Interviewer: How does a small protein grip a site where greasy side chains lie among charges and exposed backbone?

Designer: That is the problem facing this 67-residue minibinder against gluconokinase from Trypanosomatidae. All structures and outcomes here are computed predictions, untested by experiment.

Interviewer: The target sequence is: MSRKVSAVVVCGPSGVGKTTVGRKLAALFKCRFEEADDYHSDANKEKMRSGVPLTDDDRAPWLRRLQKGVLAPCQGLGTASMVLPCSALRRCYRDALRGMDYCKNSKAAANTLQHTDAFFLLLSGDVKLIEERLQARQGHFMSTSLHGSQTATSEALKPTELGSTVDLDDPPSLIATEAAELIRIATTSSLRISPQPPPTDAWPGQRMLQPLSL

The starting binder, our first template, is: MTKSERRRAELIAEIYEVVKRLLGKGSNEELIEPVRELLNKYGIYLFTPQAVLNFAKQAVRAYLESQ

A model of the two together, with the target as the first chain:
Amino acid sequence: MSRKVSAVVVCGPSGVGKTTVGRKLAALFKCRFEEADDYHSDANKEKMRSGVPLTDDDRAPWLRRLQKGVLAPCQGLGTASMVLPCSALRRCYRDALRGMDYCKNSKAAANTLQHTDAFFLLLSGDVKLIEERLQARQGHFMSTSLHGSQTATSEALKPTELGSTVDLDDPPSLIATEAAELIRIATTSSLRISPQPPPTDAWPGQRMLQPLSL
Amino acid sequence: MTKSERRRAELIAEIYEVVKRLLGKGSNEELIEPVRELLNKYGIYLFTPQAVLNFAKQAVRAYLESQ
């Protein structure tokens, strides 16, 4: 059975274009857009302003608020009904967004959250490119220490996480267009369902796929 | 010309070669895990066999159109 995925989470370090890509995706899907950083507590926002990295204890209530208040309500509304730019750099943060156990193995808390499906689009790239983008956005603003901390904690997608890693070297419009196609492929087999079960006659260029025999 | 475009072209070509090699007498079922492994190598994680096969069909179409 194909799986419906209501939320697309655009992941990556701060300042690398998550919001730009996310807005383009939301426009392509004509869906709701939410900024995850808007859901931080005032205390977390102050720590981030002062350049102090957030701890996992700081993130836990933020991730829970996103999962229960933003992602879970979209469950079952259809593929890509919500786009959420969110750093979500560690696998346990992405697990928390899906309503699973986060970093602290709190089985009681994980069992009370509704599981949510998400497609994770991880923006990844060379440290030099990321630094260049941060400079272009902020001019002389000093964000190198936060960038270094986020890069050091970034964790690749794993096979149990539906999603794709994309290169920041591409323009945001290309990233969004290709990601939208992949998201549609990942979830659309039920939208184009033919009631016929023809197993082998649907391949493009089937004649050219046969091995040469001489 | 981008690194991403080069990687996609490589993935498409590798998928085409796997499909060409295995589609002869075999069923679509035999394609699923080899294609999934290629997708995972390129950082793409799809859950259902149907999504994997749909990707492979699109990749084969893209490869043939680029020839």

In the model, does the binder mutation p.Leu46Lys tighten or loosen the complex?

Designer: It loosens the modelled complex. The binder's loop residue Leu46 rests against target Ala186, while the lysine design has no reliable placement. A charge may be unwelcome beside that nonpolar surface.

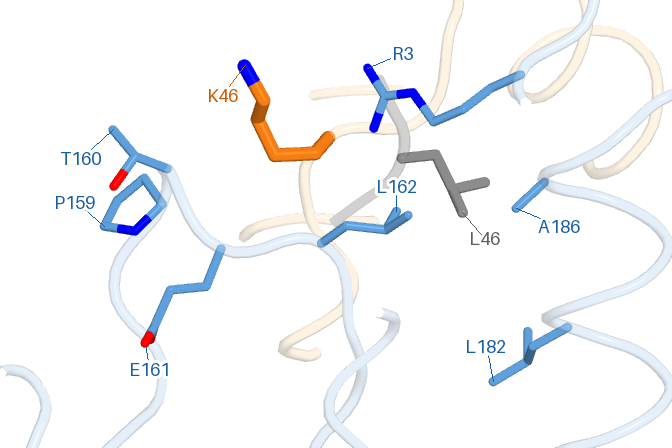
p.Leu46Lys near target Leu162, Leu182 and Ala186, with the old side chain gray, the new one orange and target residues blue. The close-ups each come from a single predicted structure, whose polar contacts are dashed; the text goes by what most predictions agree on, which may be fewer bonds.

Interviewer: Does p.Asn40His favour or disfavour binding?

Designer: It favours predicted binding. In binder helix 2, Asn40 only grazes target Pro159, whereas histidine packs against it, perhaps because its ring offers a broader face. This becomes the template.

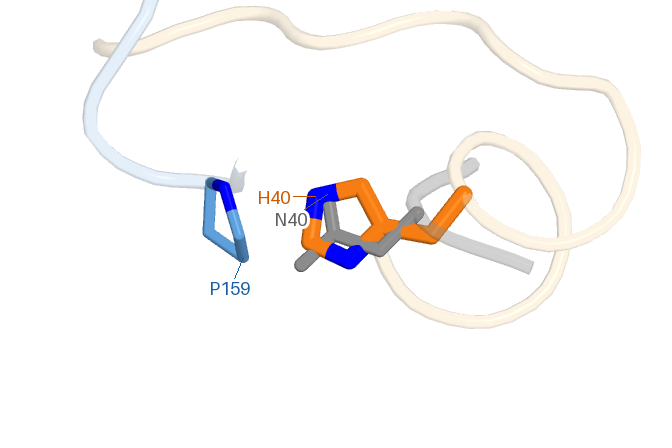
p.Asn40His beside target Pro159.

Interviewer: With p.Ser27Tyr, does the binder hold on any differently?

Designer: Yes, its predicted hold weakens. The binder's loop residue Ser27 has no lasting target contact, and the tyrosine design cannot be placed confidently, so contacts don't explain the loss.

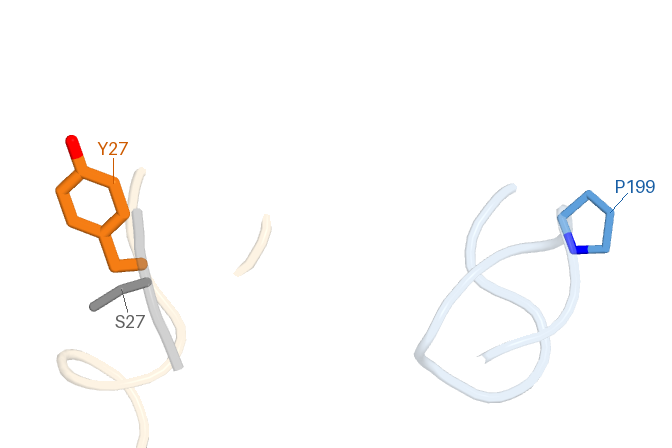
p.Ser27Tyr near target Pro199.

Interviewer: What happens to binding with p.Ser4Lys?

Designer: It is predicted to fall sharply. Ser4, in binder helix 1, hydrogen-bonds to target Asp170. Lysine yields no dependable arrangement despite its complementary charge, suggesting that a short hydrogen-bonding group fits better.

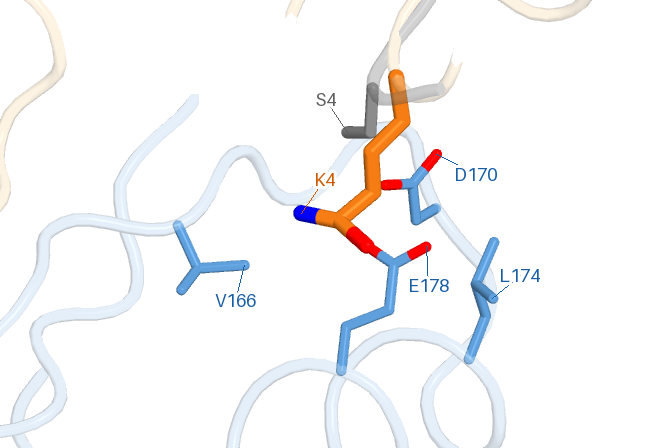
p.Ser4Lys near target Asp170, Leu174 and Glu178.

Interviewer: Can I order p.Phe55Gln without worrying about losing binding?

Designer: No, binding is expected to drop. Phe55, in binder helix 3, covers target Leu182 and Ile185. With glutamine the docking is uncertain, and a polar amide probably makes a poor cover for those hydrocarbons.

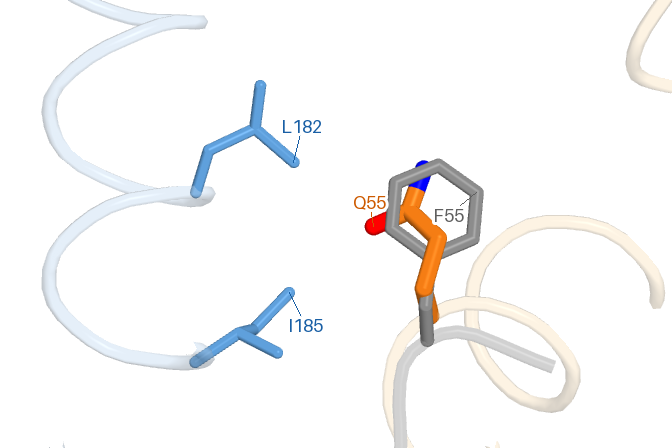
p.Phe55Gln beside target Leu182 and Ile185.

Interviewer: Tell me whether p.Ser4Asp gains or loses affinity.

Designer: It loses a great deal of predicted affinity, and no clear binding mode emerges. Aspartate cannot donate serine's hydrogen bond to target Asp170 and may repel it. Since lysine also fares badly, repulsion is unlikely to be the whole story.

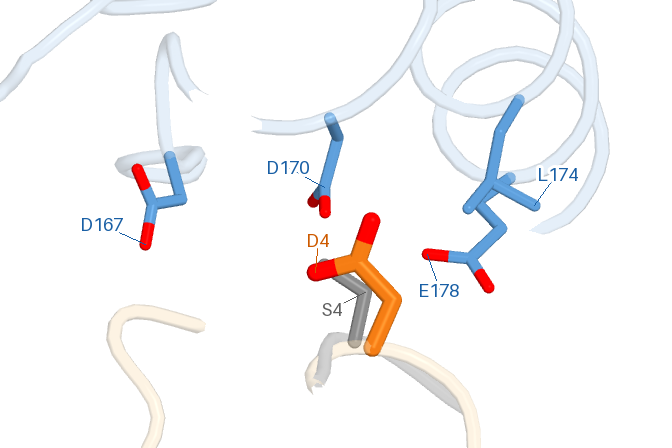
p.Ser4Asp laid onto the template's pose, near target Asp167, Asp170 and Glu178.

Interviewer: Does p.Asn28Glu tighten or loosen the modelled complex?

Designer: It tightens it in the model. Both side chains, in binder helix 2, hydrogen-bond to target Trp203 and lie against it, so the contacts alone don't explain the gain. A carboxylate may accept the indole's hydrogen bond better. The mutation joins His40 in the template.

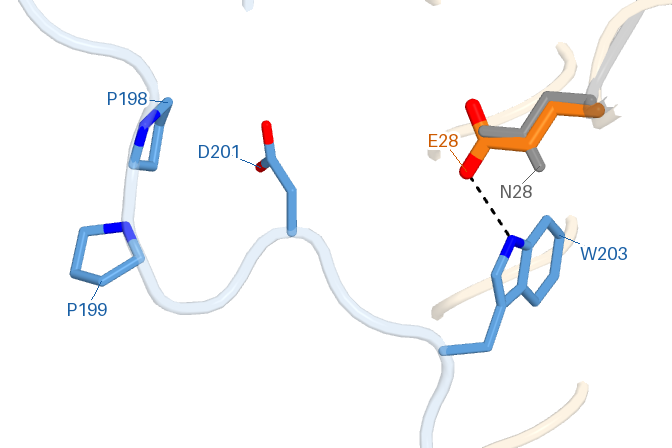
p.Asn28Glu near target Pro199, Asp201 and Trp203.

Interviewer: Comment on whether p.Ile44Gln favours or disfavours binding.

Designer: It strongly disfavours predicted binding. The binder's loop residue Ile44 sits against target Leu182, and the glutamine design finds no convincing position. The spot seems to need isoleucine's branched, nonpolar shape.

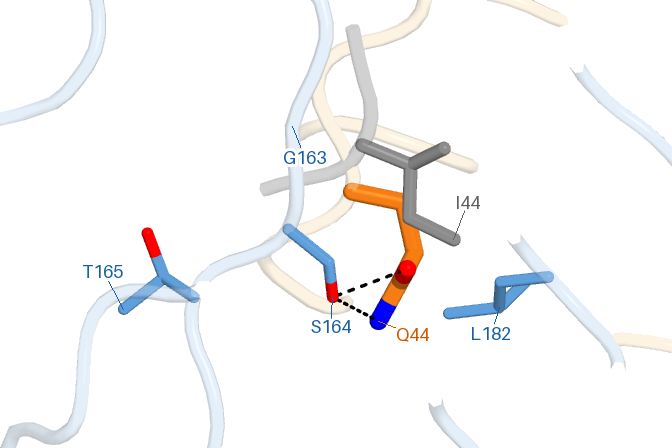
p.Ile44Gln near target Gly163, Thr165 and Leu182.

Interviewer: If we swap in p.Leu46Gly, does the hold change?

Designer: Yes, the binder is predicted to hold on far better. Leucine's contact with target Ala186 goes, but the glycine backbone hydrogen-bonds to target Arg3 and the backbone of Pro159. Binder Gly43 gains a hydrogen bond to target Ser164, and binder Phe47 trades target Thr160 and Glu161 for Leu182 and Ala186. Glycine's flexibility and small size plausibly let the loop settle in a way lysine cannot. Gly46 enters the template.

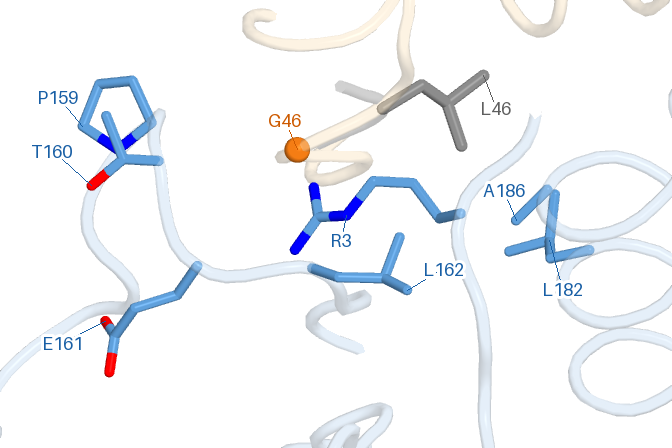
p.Leu46Gly near target Arg3, Pro159 and Ala186.

Interviewer: What does p.Gly43Tyr do to binding?

Designer: Computed binding goes down steeply. In the same binder loop, Gly43 uses its backbone to hydrogen-bond with target Ser164 and Thr165. Tyrosine leaves the complex ill-defined, perhaps because its bulk prevents that close approach to the strand.

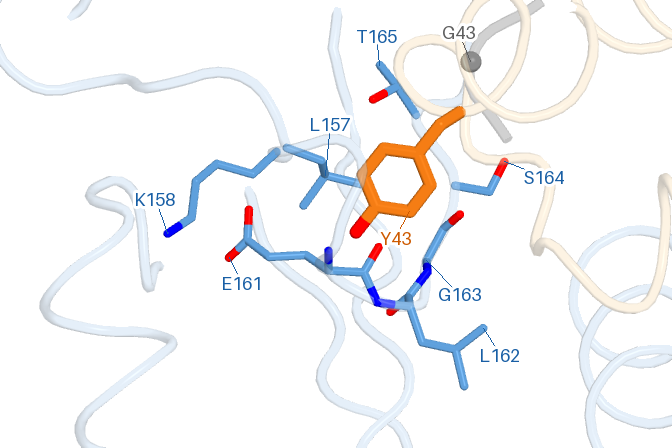
p.Gly43Tyr laid onto the template's pose, near target Gly163, Ser164 and Thr165.

Interviewer: Could I order p.Gln58Tyr without sacrificing binding?

Designer: Yes, predicted binding holds about steady. Gln58, in binder helix 3, brushes target Leu191 and Ile193, while tyrosine leans on Ile185. Binder Phe47 loses target Leu182, however, so gains and losses may cancel. The template keeps Gln58.

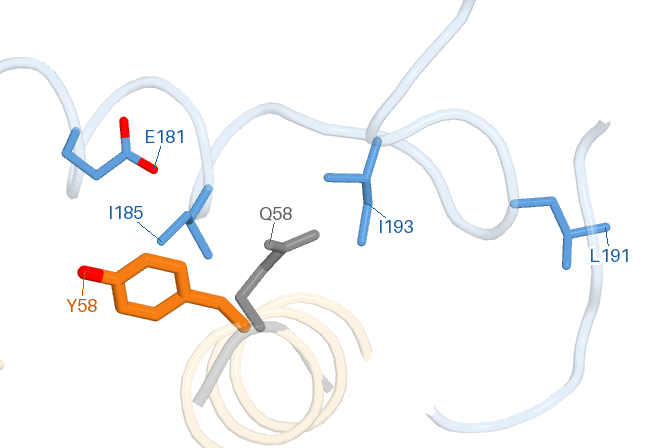
p.Gln58Tyr near target Ile185, Leu191 and Ile193.

Interviewer: Does p.Val19Leu gain or lose affinity?

Designer: Neither; computed affinity is about the same. Val19, in binder helix 1, touches target Trp203 and Leu209, and leucine adds Gly205 and Met208. Neighbouring binder residues give up contacts with Trp203 and Leu209, so the packing seems merely redistributed. Val19 stays.

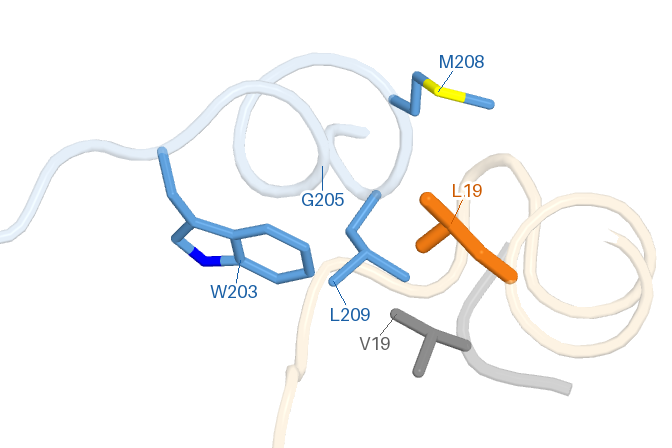
p.Val19Leu among target Trp203, Gly205, Met208 and Leu209.

Interviewer: Is the complex tighter or looser with p.Asn54Gln?

Designer: Neither, as modelled. Asn54, in binder helix 3, meets target Leu191, whereas the longer glutamine meets Ile185, apparently an even trade. The template is unchanged.

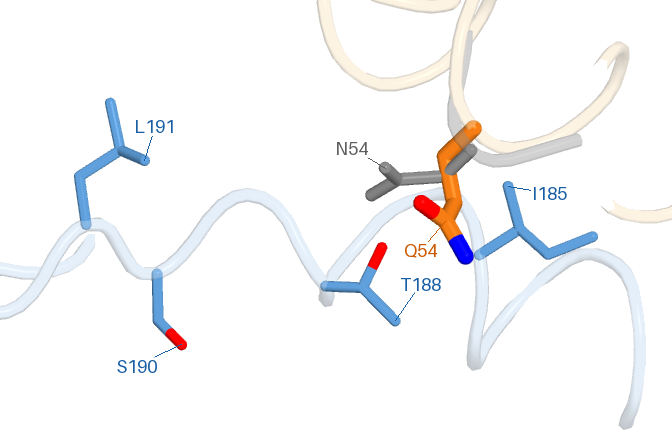
p.Asn54Gln near target Ile185, Thr188 and Leu191.

Interviewer: Does p.Val60Thr favour or disfavour binding?

Designer: It is predicted to do neither. Val60, in binder helix 3, rests on target Trp203 and Pro204, which the similarly shaped but more polar threonine only skims. That packing appears to contribute little. Val60 remains.

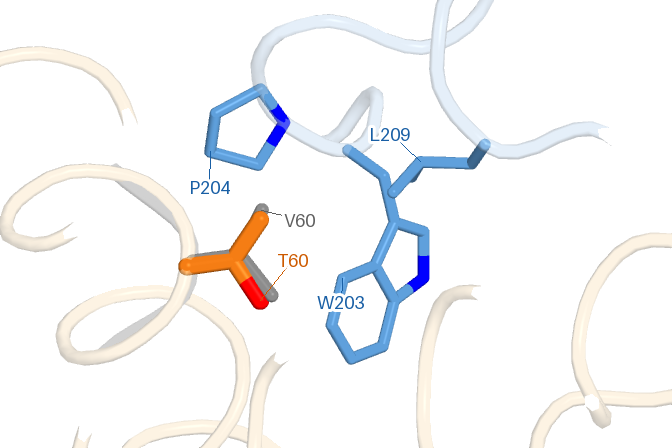
p.Val60Thr near target Trp203, Pro204 and Leu209.

Interviewer: Does the binder hold on any differently with p.Phe55Val?

Designer: Yes, it loses some hold in the model. Valine keeps target Ile185 but no longer reaches Leu182, and binder His40 and Gly43 each lose a contact too. Taken with glutamine, this suggests the position needs both size and hydrophobicity.

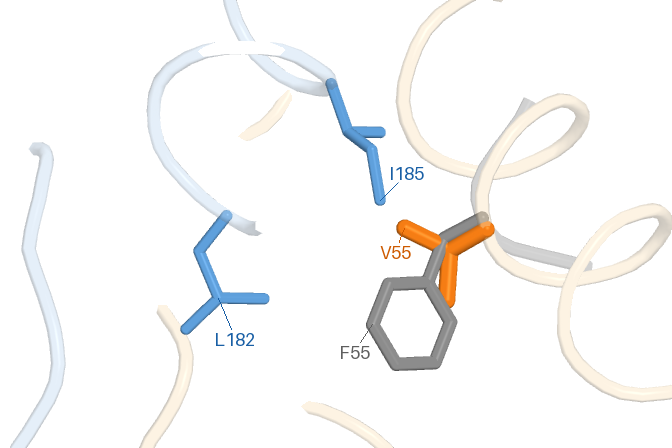
p.Phe55Val beside target Leu182 and Ile185.

Interviewer: What happens to binding in the p.Tyr16Val design?

Designer: It is expected to stay put. Tyr16, in binder helix 1, lies against target Leu209, while valine makes no persistent contact. A salt bridge appearing between binder Arg8 and target Glu181 may help compensate. The template retains Tyr16.

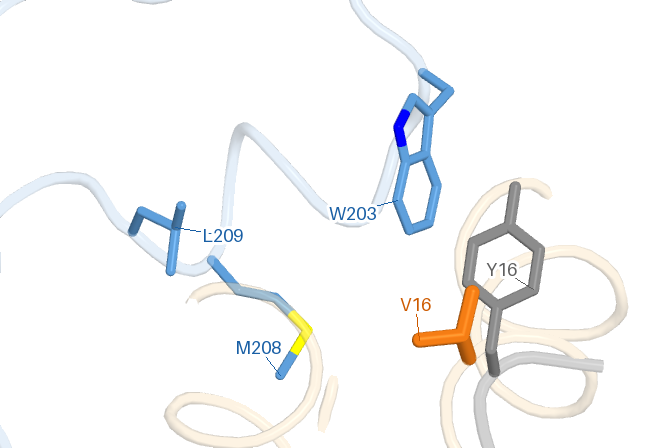
p.Tyr16Val near target Trp203, Met208 and Leu209.

Interviewer: Can I order p.Ile44Met and expect to keep binding?

Designer: No, predicted binding drops heavily. Methionine still touches target Leu182, but binder His40 loses target Pro159, and binder Gly43 and Thr48 lose hydrogen bonds to target Ser164 and Met1, respectively. Hydrophobicity alone seems insufficient. Isoleucine's branching, absent from both methionine and glutamine, may brace the loop.

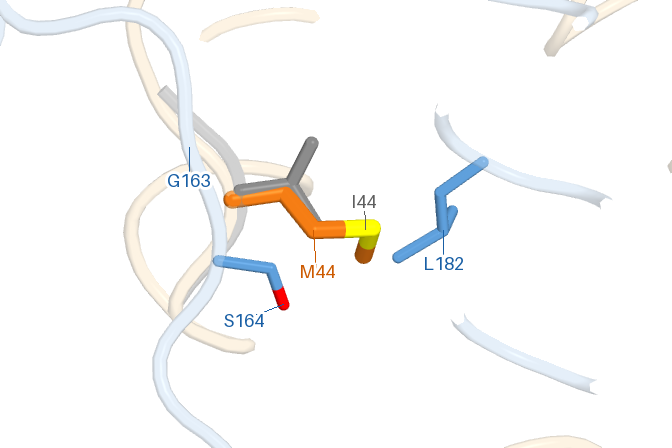
p.Ile44Met near target Gly163, Ser164 and Leu182.

Interviewer: Tell me whether the p.Phe47Val design gains or loses affinity.

Designer: Its predicted affinity falls a long way. The binder's loop residue Phe47 spans target Leu162, Leu182, Ile185 and Ala186. Valine hardly reaches Leu162 and Ala186, and the binder shifts, shedding helix 1 contacts with target Trp203 and Leu209. The large ring probably anchors its orientation.

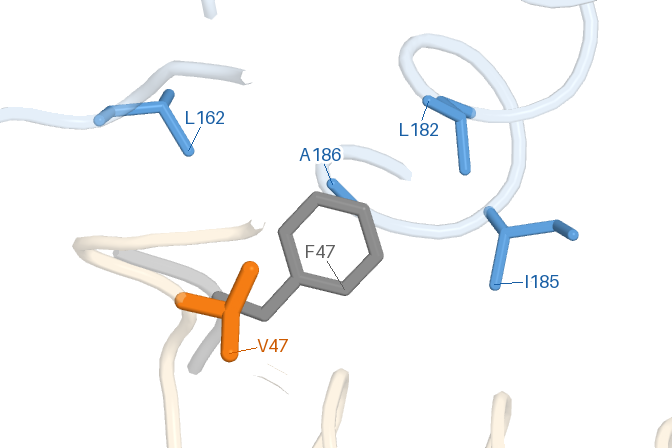
p.Phe47Val among target Leu162, Leu182, Ile185 and Ala186.

Interviewer: Which design comes out best overall?

Designer: The one carrying p.Asn28Glu/p.Asn40His/p.Leu46Gly. It is predicted to bind far better than the start, with a confidently modelled interface. Its sequence is: MTKSERRRAELIAEIYEVVKRLLGKGSEEELIEPVRELLHKYGIYGFTPQAVLNFAKQAVRAYLESQ

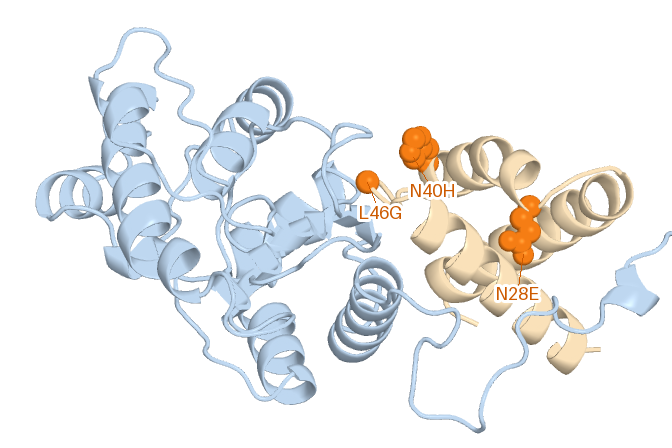
The whole final complex, target pale blue and binder pale orange, with the side chains changed by p.Asn28Glu/p.Asn40His/p.Leu46Gly as orange spheres.

Interviewer: So what does this target want from a binder?

Designer: The predictions favour a binder loop that lies close enough to hydrogen-bond with the target's backbone at Pro159, Gly163 and Thr165, with glycine at binder positions 43 and 46. Alongside it, the target's hydrophobic patch around Leu182 prefers branched isoleucine at binder position 44 and large nonpolar rings at 47 and 55. Further out, the models favour a small hydrogen-bond donor at binder position 4 for target Asp170, histidine at 40 for target Pro159, and glutamate at 28 for target Trp203.

Binder positions 16, 19, 54, 58 and 60 each tolerate the one substitution tried, and extra contacts there need not improve predicted binding. The predictions argue against a charge at binder position 4, lysine at 46, tyrosine at 27 or 43, unbranched replacements at 44, and giving up either phenylalanine at 47 or 55 for something smaller.